The surface this binder covers, on a bacterial TIR domain-containing protein, combines greasy side chains from strands and helices with a rim of charged and polar residues. The binder is an 83-residue miniprotein with three helices.

Target sequence: MSKKQISVFVSYAHRNKKLAVEFLDLLEELLLPSRHYQFDLWFDNYIDVGEKWREQILDSLEKADIGLLLVSPAFLASPFISESELPAFIGENAKPMLPVMLSKIDFEKHDLKGLGEYQLYRYEDKKLSAPRAYSELKKKRREQFAWEVFQLIHKKLD

Starting binder: SRERRRALEARYEVLKGRLRAAIAEARSPDAGQLRMDAGFVVVQIAAVLQGPVTAAVNDQLEQALNIFEKRIGELEAQIRRDQ

Backbone model:
């Protein structure tokens, strides 16, 4: 019996591509041996393969089971993520979304564009004075960040 | 109503055709963010289409389609600027 197929749409600001891809590589390593799920992550990196992106992307996006939002100041600055436009998708019929803090955000000074602060995953440790974005972590804690996001993805699916 | 839902679904099919054509023409890294944003909207429209055929869900679907059309138009404009 094959594993359940799970399609994950990933959204991030293009200027953050290097950092986002580093995180996604760590996350994919953890998702690959999932006991019950076979994950397929769809993000802009597939543009480099061209043909598959052009022919298959709309079908794959329509089948997405969960959205993974890699939130940064650049992500929040995108006109496409504006509060006036994004709320049209928030409701009982919206896809499950998992926002994670890729880069540092100031919750008092930055406009979260309709994302609730409580919805945004951040790395926390008793030895740290405040929650951290992925970008603020060194290698070991970046791996732990990815591990916790892996756990959160399974929790939303289970 | 069902008649309104069918019109909205037809509009979505037309807009998907426009997006597919724009993706085929968009080769610049500068267009990547626009493609990703349009893709995000496709994910959300697909979810709304799973909803019941009611005025409220049709209103939500129409709002989503307006955003989708705007995103496609922005991608198309970027392609013209790159030419």
């Amino acid at each position: 019996m094959s594993k359940k197929q799970i399609s994950v749409f990933v959204s991030y600001a293009h200027r953050n591509k290097k950092l986002a891809v580093e995180f996604l590589d760590l996350l994919e390593e953890l998702l690959l041996p999932s006991r019950h799920y076979q994950f397929d992550l769809w993000f802009d990196n597939y543009i480099d393969v061209g043909e598959k992106w052009r022919e298959q992307i709309l079908d794959s996006l329509e089948k997405a089971d969960i959205g993974l939002l890699l939130v940064s100041p650049a992500f929040l600055a995108s006109p496409f993520i504006s509060e006036s436009e994004l709320p049209a998708f928030i409701g009982e019929n919206a896809k499950p979304m998992l926002p994670v803090m890729l880069s540092k955000i100031d919750f008092e000074k930055h406009d979260l564009k309709g994302l609730g602060e409580y919805q945004l995953y951040r790395y926390e440790d008793k030895k740290l004075s405040a929650p951290r974005a992925y970008s603020e972590l060194k290698k070991k804690r970046r791996e732990q960040f990815a591990w916790e996001v892996f756990q959160l993805i399974h929790k939303k699916l289970d | 109503s069902r008649e309104r839902r069918r019109a909205l679904e037809a509009r979505y099919e037309v807009l998907k055709g426009r997006l597919r054509a724009a993706i085929a023409e968009a080769r610049s890294p500068d267009a990547g963010q626009l493609r990703m944003d349009a893709g995000f909207v496709v994910v959300q429209i697909a979810a709304v289409l799973q909803g019941p055929v009611t005025a409220a869900v049709n209103d939500q679907l129409e709002q989503a389609l307006n955003i989708f059309e705007k995103r496609i138009g922005e991608l198309e404009a970027q392609i013209r600027r790159d030419q």

Every structure and binding outcome here comes from computation, not from experiment. Each candidate is made from the current lead, the best design so far, and compared with it. Replacements are always in the binder, and carry forward only when the candidate ranks higher.

Binder K16, in helix 1, rests against target L58 and forms a salt bridge with target E62. Tighter or looser binding after K16W?

Prediction: Looser. The candidate cannot be placed reliably on the target, so its contacts are unknown. Trading a charge pair for a bulky ring is a plausible cause.

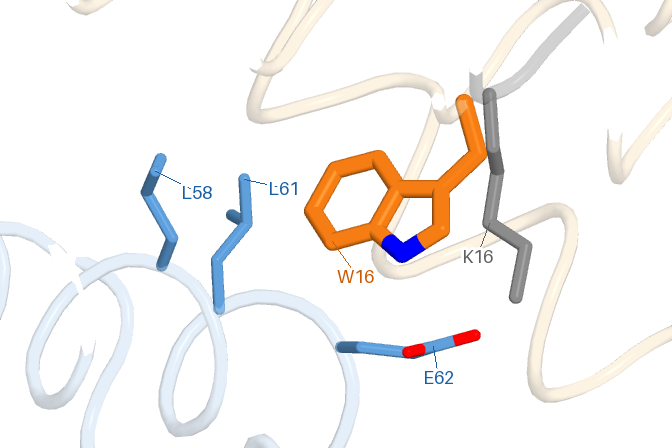
K16W beside target L58, L61 and E62, with the old side chain gray, the new one orange and target residues blue. In every panel, a dashed line is a polar contact in that particular model; the text follows the consensus of the predictions, so the two can differ.

In helix 2, binder L34 has no steady partner, while A47 leans on target K95. Is the effect of L34Y plus A47N on affinity positive, negative, or null?

Prediction: Null. Y34 grazes target P79, and N47 meets target A94 and K95, hydrogen bonding to the latter's backbone. That bond may only repay the cost of shedding water.

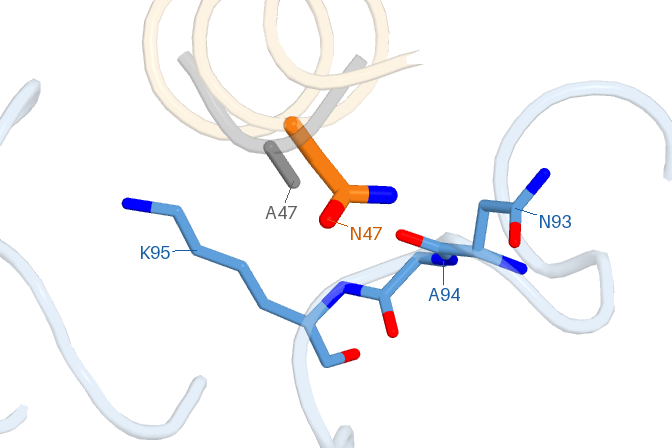
A47N with target N93, A94 and K95.

Binder F40, in helix 2, nestles among target F9, L69 and M97. Is a colleague right to suspect that F40H binds more poorly?

Prediction: No, binding is comparable. Histidine keeps target F9, reaches target F80 and hydrogen bonds to target S11. The polar bond may offset the lost hydrophobic contact.

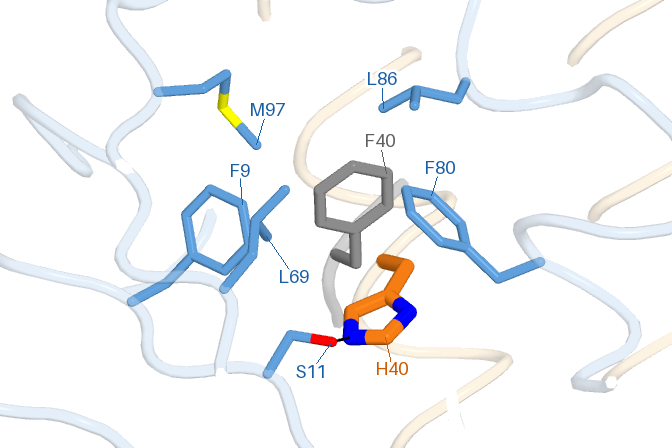
F40H amid target F9, S11, L69, F80 and M97.

A47G removes the methyl group that sits against target K95. True or false: binding changes very little?

Prediction: False; binding improves, and A47G joins the current lead. Glycine only brushes target N93 and K95, but binder Q60 now contacts target A88 and bonds to its backbone, and binder F40 reaches target I81. The smaller residue may let the helices settle differently.

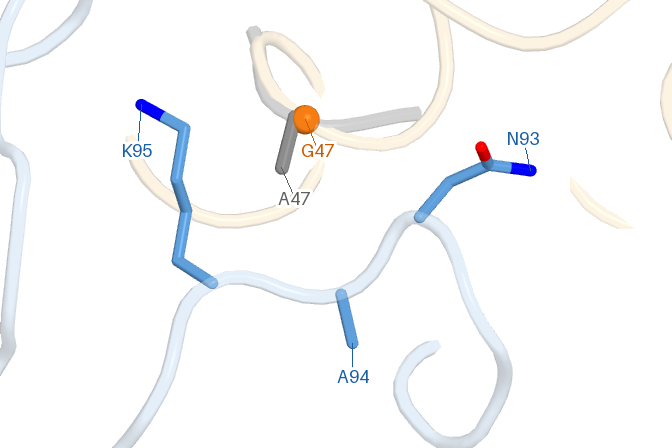
A47G near target N93, A94 and K95.

Binder A24, in helix 1, makes no lasting contact with the target. How does A24Q look for binding?

Prediction: Promising; binding improves, and A24Q is kept. Glutamine only skims target E51, R54 and E55. However, target R54 now hydrogen bonds to the binder backbone at I23 and A26 and lies against binder R27, so the benefit may come from organizing that arginine.

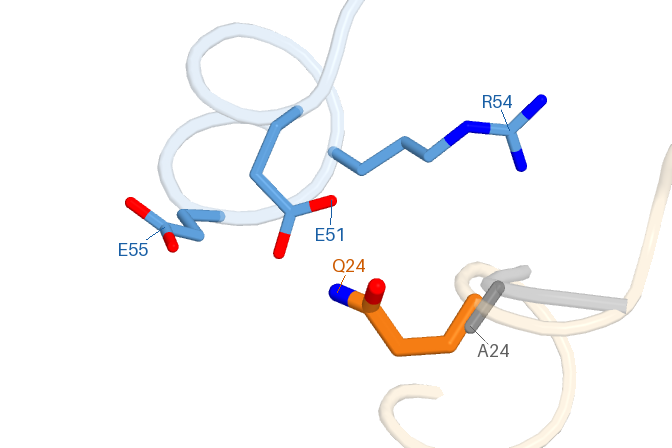
A24Q facing target E51, R54 and E55.

Binder P29 opens helix 2 and touches target H14. If the budget covers only improvements, does P29Q qualify?

Prediction: It doesn't; binding drops sharply. Glutamine leaves target H14 for glancing contact with target Y46 and I47. Proline's rigid ring probably helps shape the start of the helix.

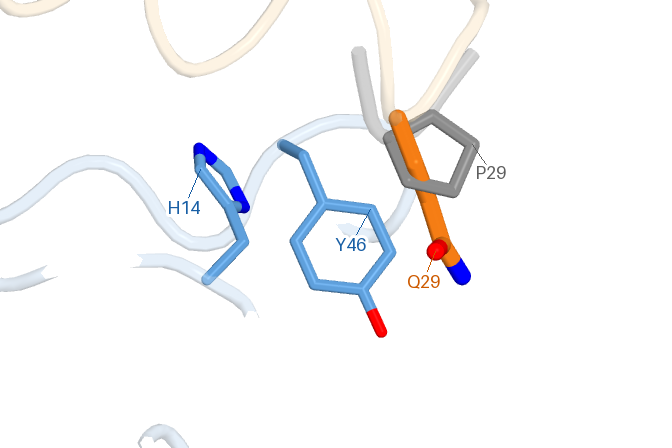
P29Q with target H14 and Y46.

Binder G51 sits in a loop, just within reach of target N93. Does G51T make binding tighter or looser?

Prediction: Neither, really. Threonine makes fuller contact with target N93, but covering this polar loop residue seems to be worth little.

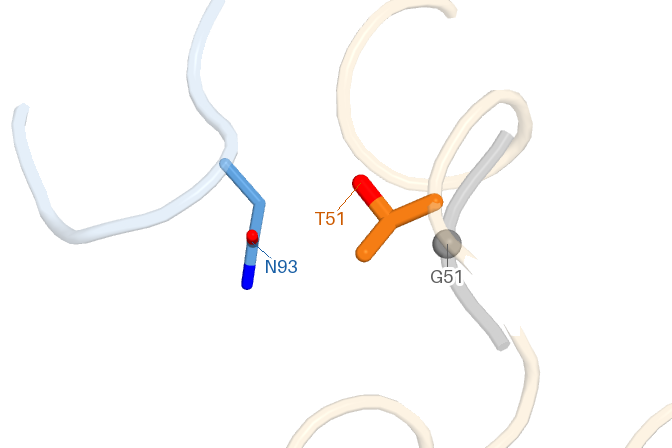
G51T next to target N93.

Binder R20 in helix 1 lies against target L58, and binder V41 in helix 2 against target F89. Is the effect of R20M with V41Y positive, negative, or null?

Prediction: Strongly negative. M20 adds target W53 and R54, and Y41 bonds to the backbone of target F80, yet binder I23 loses its packing and backbone bond with target R54. The new side chains may shift the fit, though neither can be blamed individually.

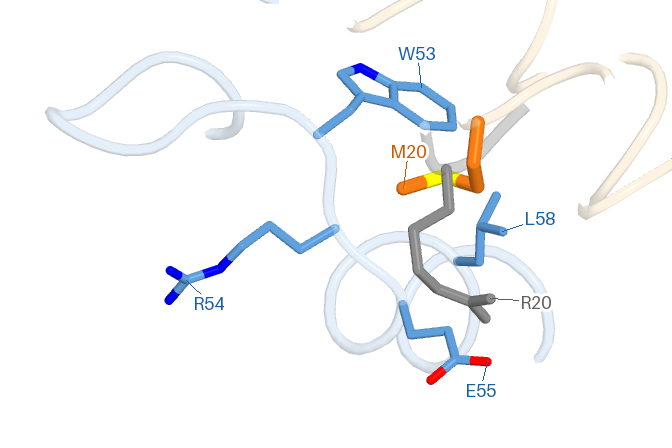
R20M among target W53, R54, E55 and L58.

Q24E puts a negative charge on the glutamine that skims target E51, R54 and E55. Is it true, as a colleague thinks, that this weakens binding?

Prediction: Yes, and by a lot. Glutamate keeps only faint contact with target R54, and binder R27 no longer rests on that arginine. Repulsion from target E51 and E55 likely outweighs any attraction to it.

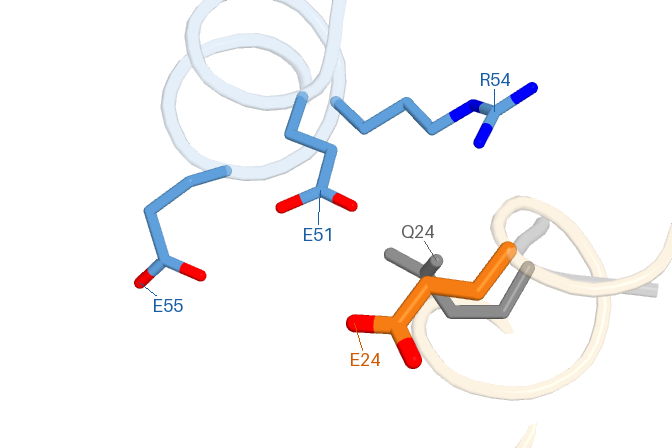
Q24E beside target E51, R54 and E55.

Binder P29 touches target H14. In helix 3, binder R71 contacts target P79, bonds to its backbone and pairs with target E85. True or false: P29N with R71Y makes little difference?

Prediction: False; binding deteriorates badly. N29 merely grazes target H14 and K17. Y71 bonds to the backbone of target P79 and F80 but gives up the salt bridge, and both binder backbone bonds to target R54 disappear. Either replacement could be responsible.

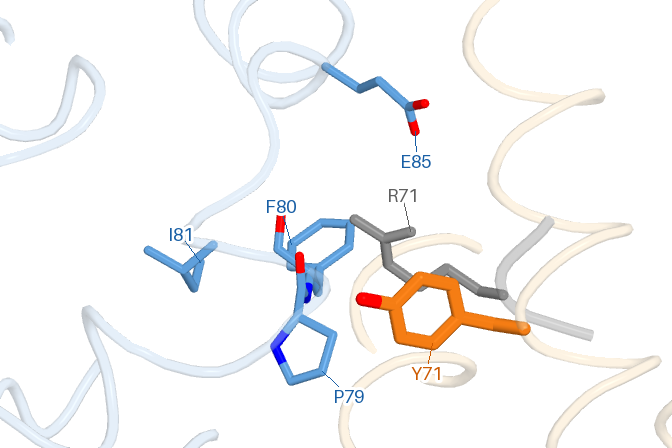
R71Y with target P79, F80, I81 and E85.

Binder A26, in the loop after helix 1, offers its backbone to target R54. How does A26V look?

Prediction: Poor; binding falls steeply. Valine finds no steady partner, and target R54 also loses its contacts with binder I23 and R27. A branched side chain probably distorts the turn that holds this arginine.

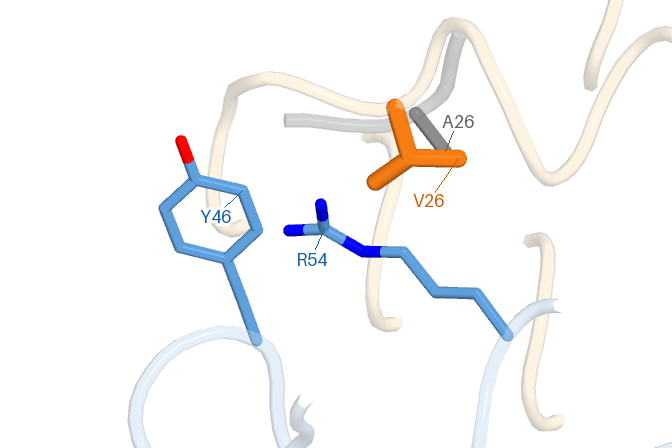
A26V near target Y46 and R54.

Binder V43, in helix 2, fits among target F9, L61, A64 and K95. Does V43M earn a place on a shortlist of stronger binders?

Prediction: It doesn't; binding is flat. Methionine keeps target F9 and A64 and trades the other two for target G67. This patch appears to accept either hydrophobic shape.

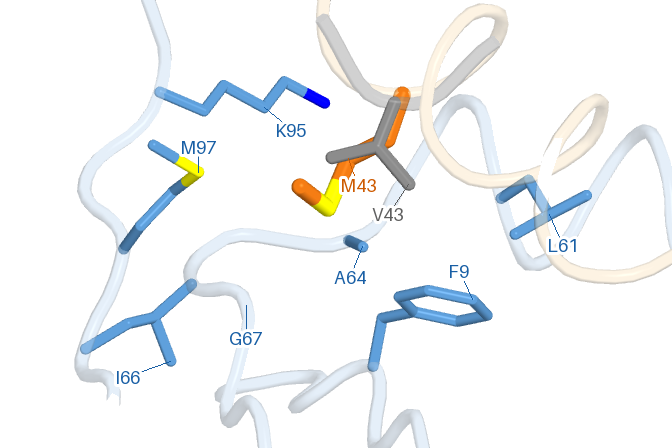
V43M surrounded by target F9, L61, A64, G67 and K95.

Binder P52 is a loop residue in light contact with target N93. Tighter or looser after P52L?

Prediction: Much looser. No dependable bound arrangement emerges. So slight a contact cannot explain the loss; the proline may instead hold the binder's own loop in shape.

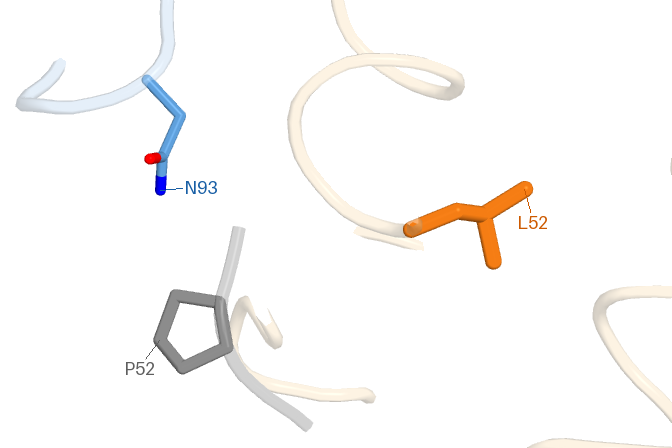
P52L, laid onto the earlier design's pose, near target N93.

Binder Y12, in helix 1, hydrogen bonds to target E62. Is Y12I positive, negative, or null for affinity?

Prediction: Negative. Isoleucine makes no stable contact with the target, presumably because it lacks both tyrosine's reach and its hydroxyl.

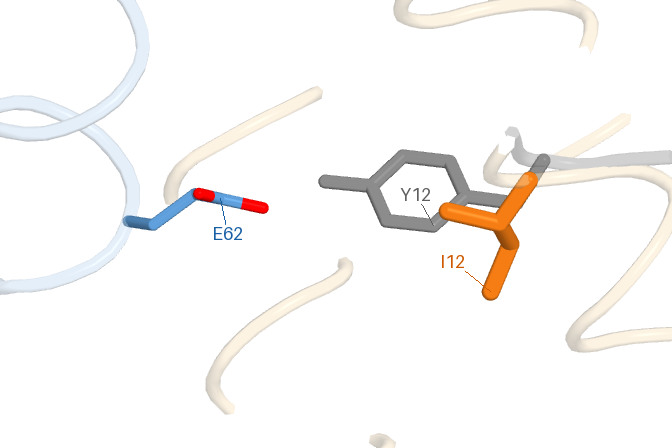
Y12I opposite target E62.

In helix 2, binder V42 touches target L58, L61 and E62, while binder Q44 touches target F89 and bonds to the backbone of target K95. Is a skeptic right that V42I with Q44I binds worse?

Prediction: Yes, far worse. I42 loses target L58, and I44 keeps target F89 but cannot form the hydrogen bond. Binder I23 also loses its hold on target R54 and I57. Crowding, the missing bond or both may be to blame.

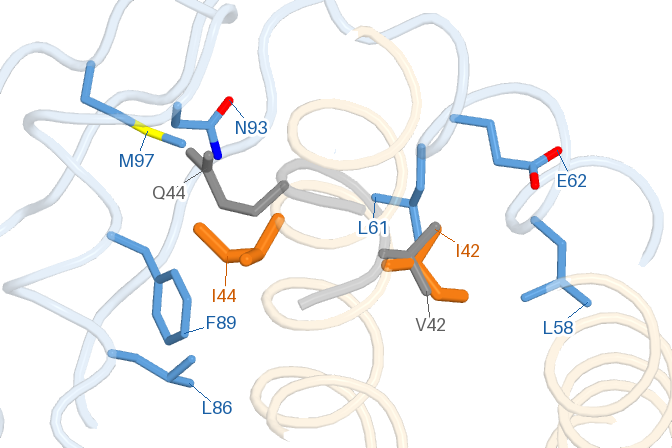
V42I and Q44I with target L58, L61, E62 and F89.

Binder G32, early in helix 2, passes close to target D44 and Y46. True or false: G32A leaves binding much as it is?

Prediction: False; binding deteriorates. The new methyl presses on target Y46, which parts from binder Q33 and M36, and binder D37 loses its bond to target S78. The methyl seems to act as a wedge.

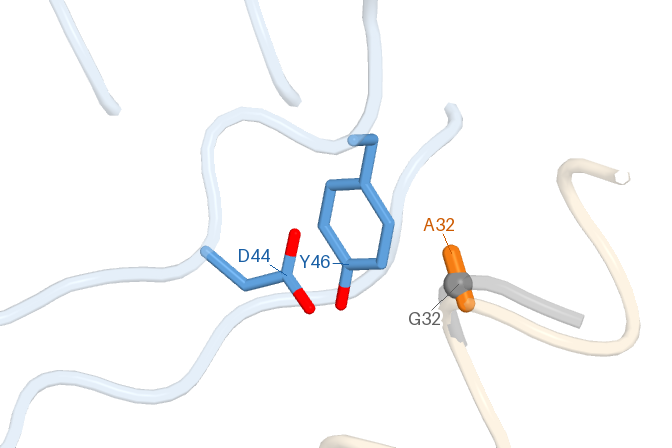
G32A beside target D44 and Y46.

Binder L19 in helix 1 hardly reaches target L58, and binder M36 in helix 2 lies against target F9, S11, D44 and Y46. How do L19F and M36Q look together?

Prediction: Promising; binding improves, and both enter the current lead. F19 sits against target L58. Q36 stays beside target D44 and hydrogen bonds to target S11, H14 and the backbone of target Y12. Fuller packing and a better polar match could each help, but their shares cannot be separated.

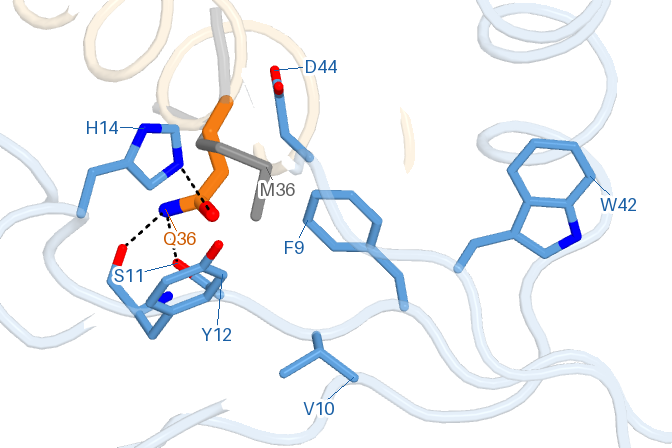
M36Q among target F9, S11, Y12, H14 and D44.

That candidate is the best overall. It carries L19F, A24Q, M36Q and A47G, and is predicted to bind far better than the start, with a confidently modelled interface.

Final binder: SRERRRALEARYEVLKGRFRAAIQEARSPDAGQLRQDAGFVVVQIAGVLQGPVTAAVNDQLEQALNIFEKRIGELEAQIRRDQ

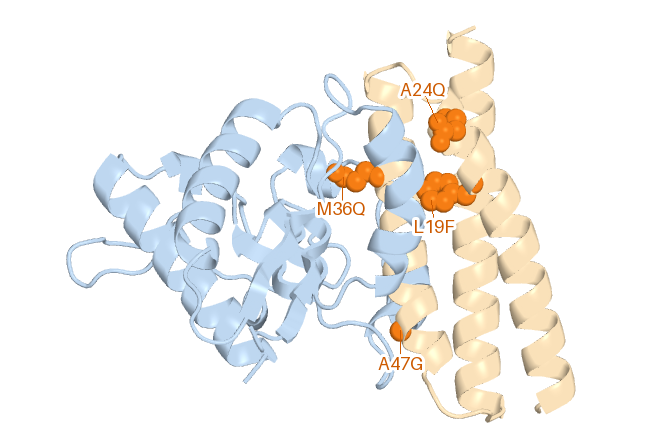
The final complex, with the target pale blue, the binder pale orange and side chains that differ from the start as orange spheres.

What does this target want? The predictions favor a hydrophobic center on binder helix 2, where positions 40 to 43 cover target F9, L61, F89 and M97, with some tolerance for histidine at 40 or methionine at 43. Binder F19 and I23 extend that cover over target L58 and I57.

Around the center, they favor matched polar partners: binder Y12 and K16 for target E62, and neutral Q24 near target R54. The best model also pairs binder Q36 with target S11 and H14, binder Q44 and Q60 with target backbone, and binder K70 and R71 with target E85.

They also favor small binder residues where space seems tight, with alanine at 26 and glycine at 32 and 47, and prolines at 29 and 52. The things to avoid are a negative charge at binder position 24, removing the partners of target E62, and bulk that disturbs the turn beside target R54.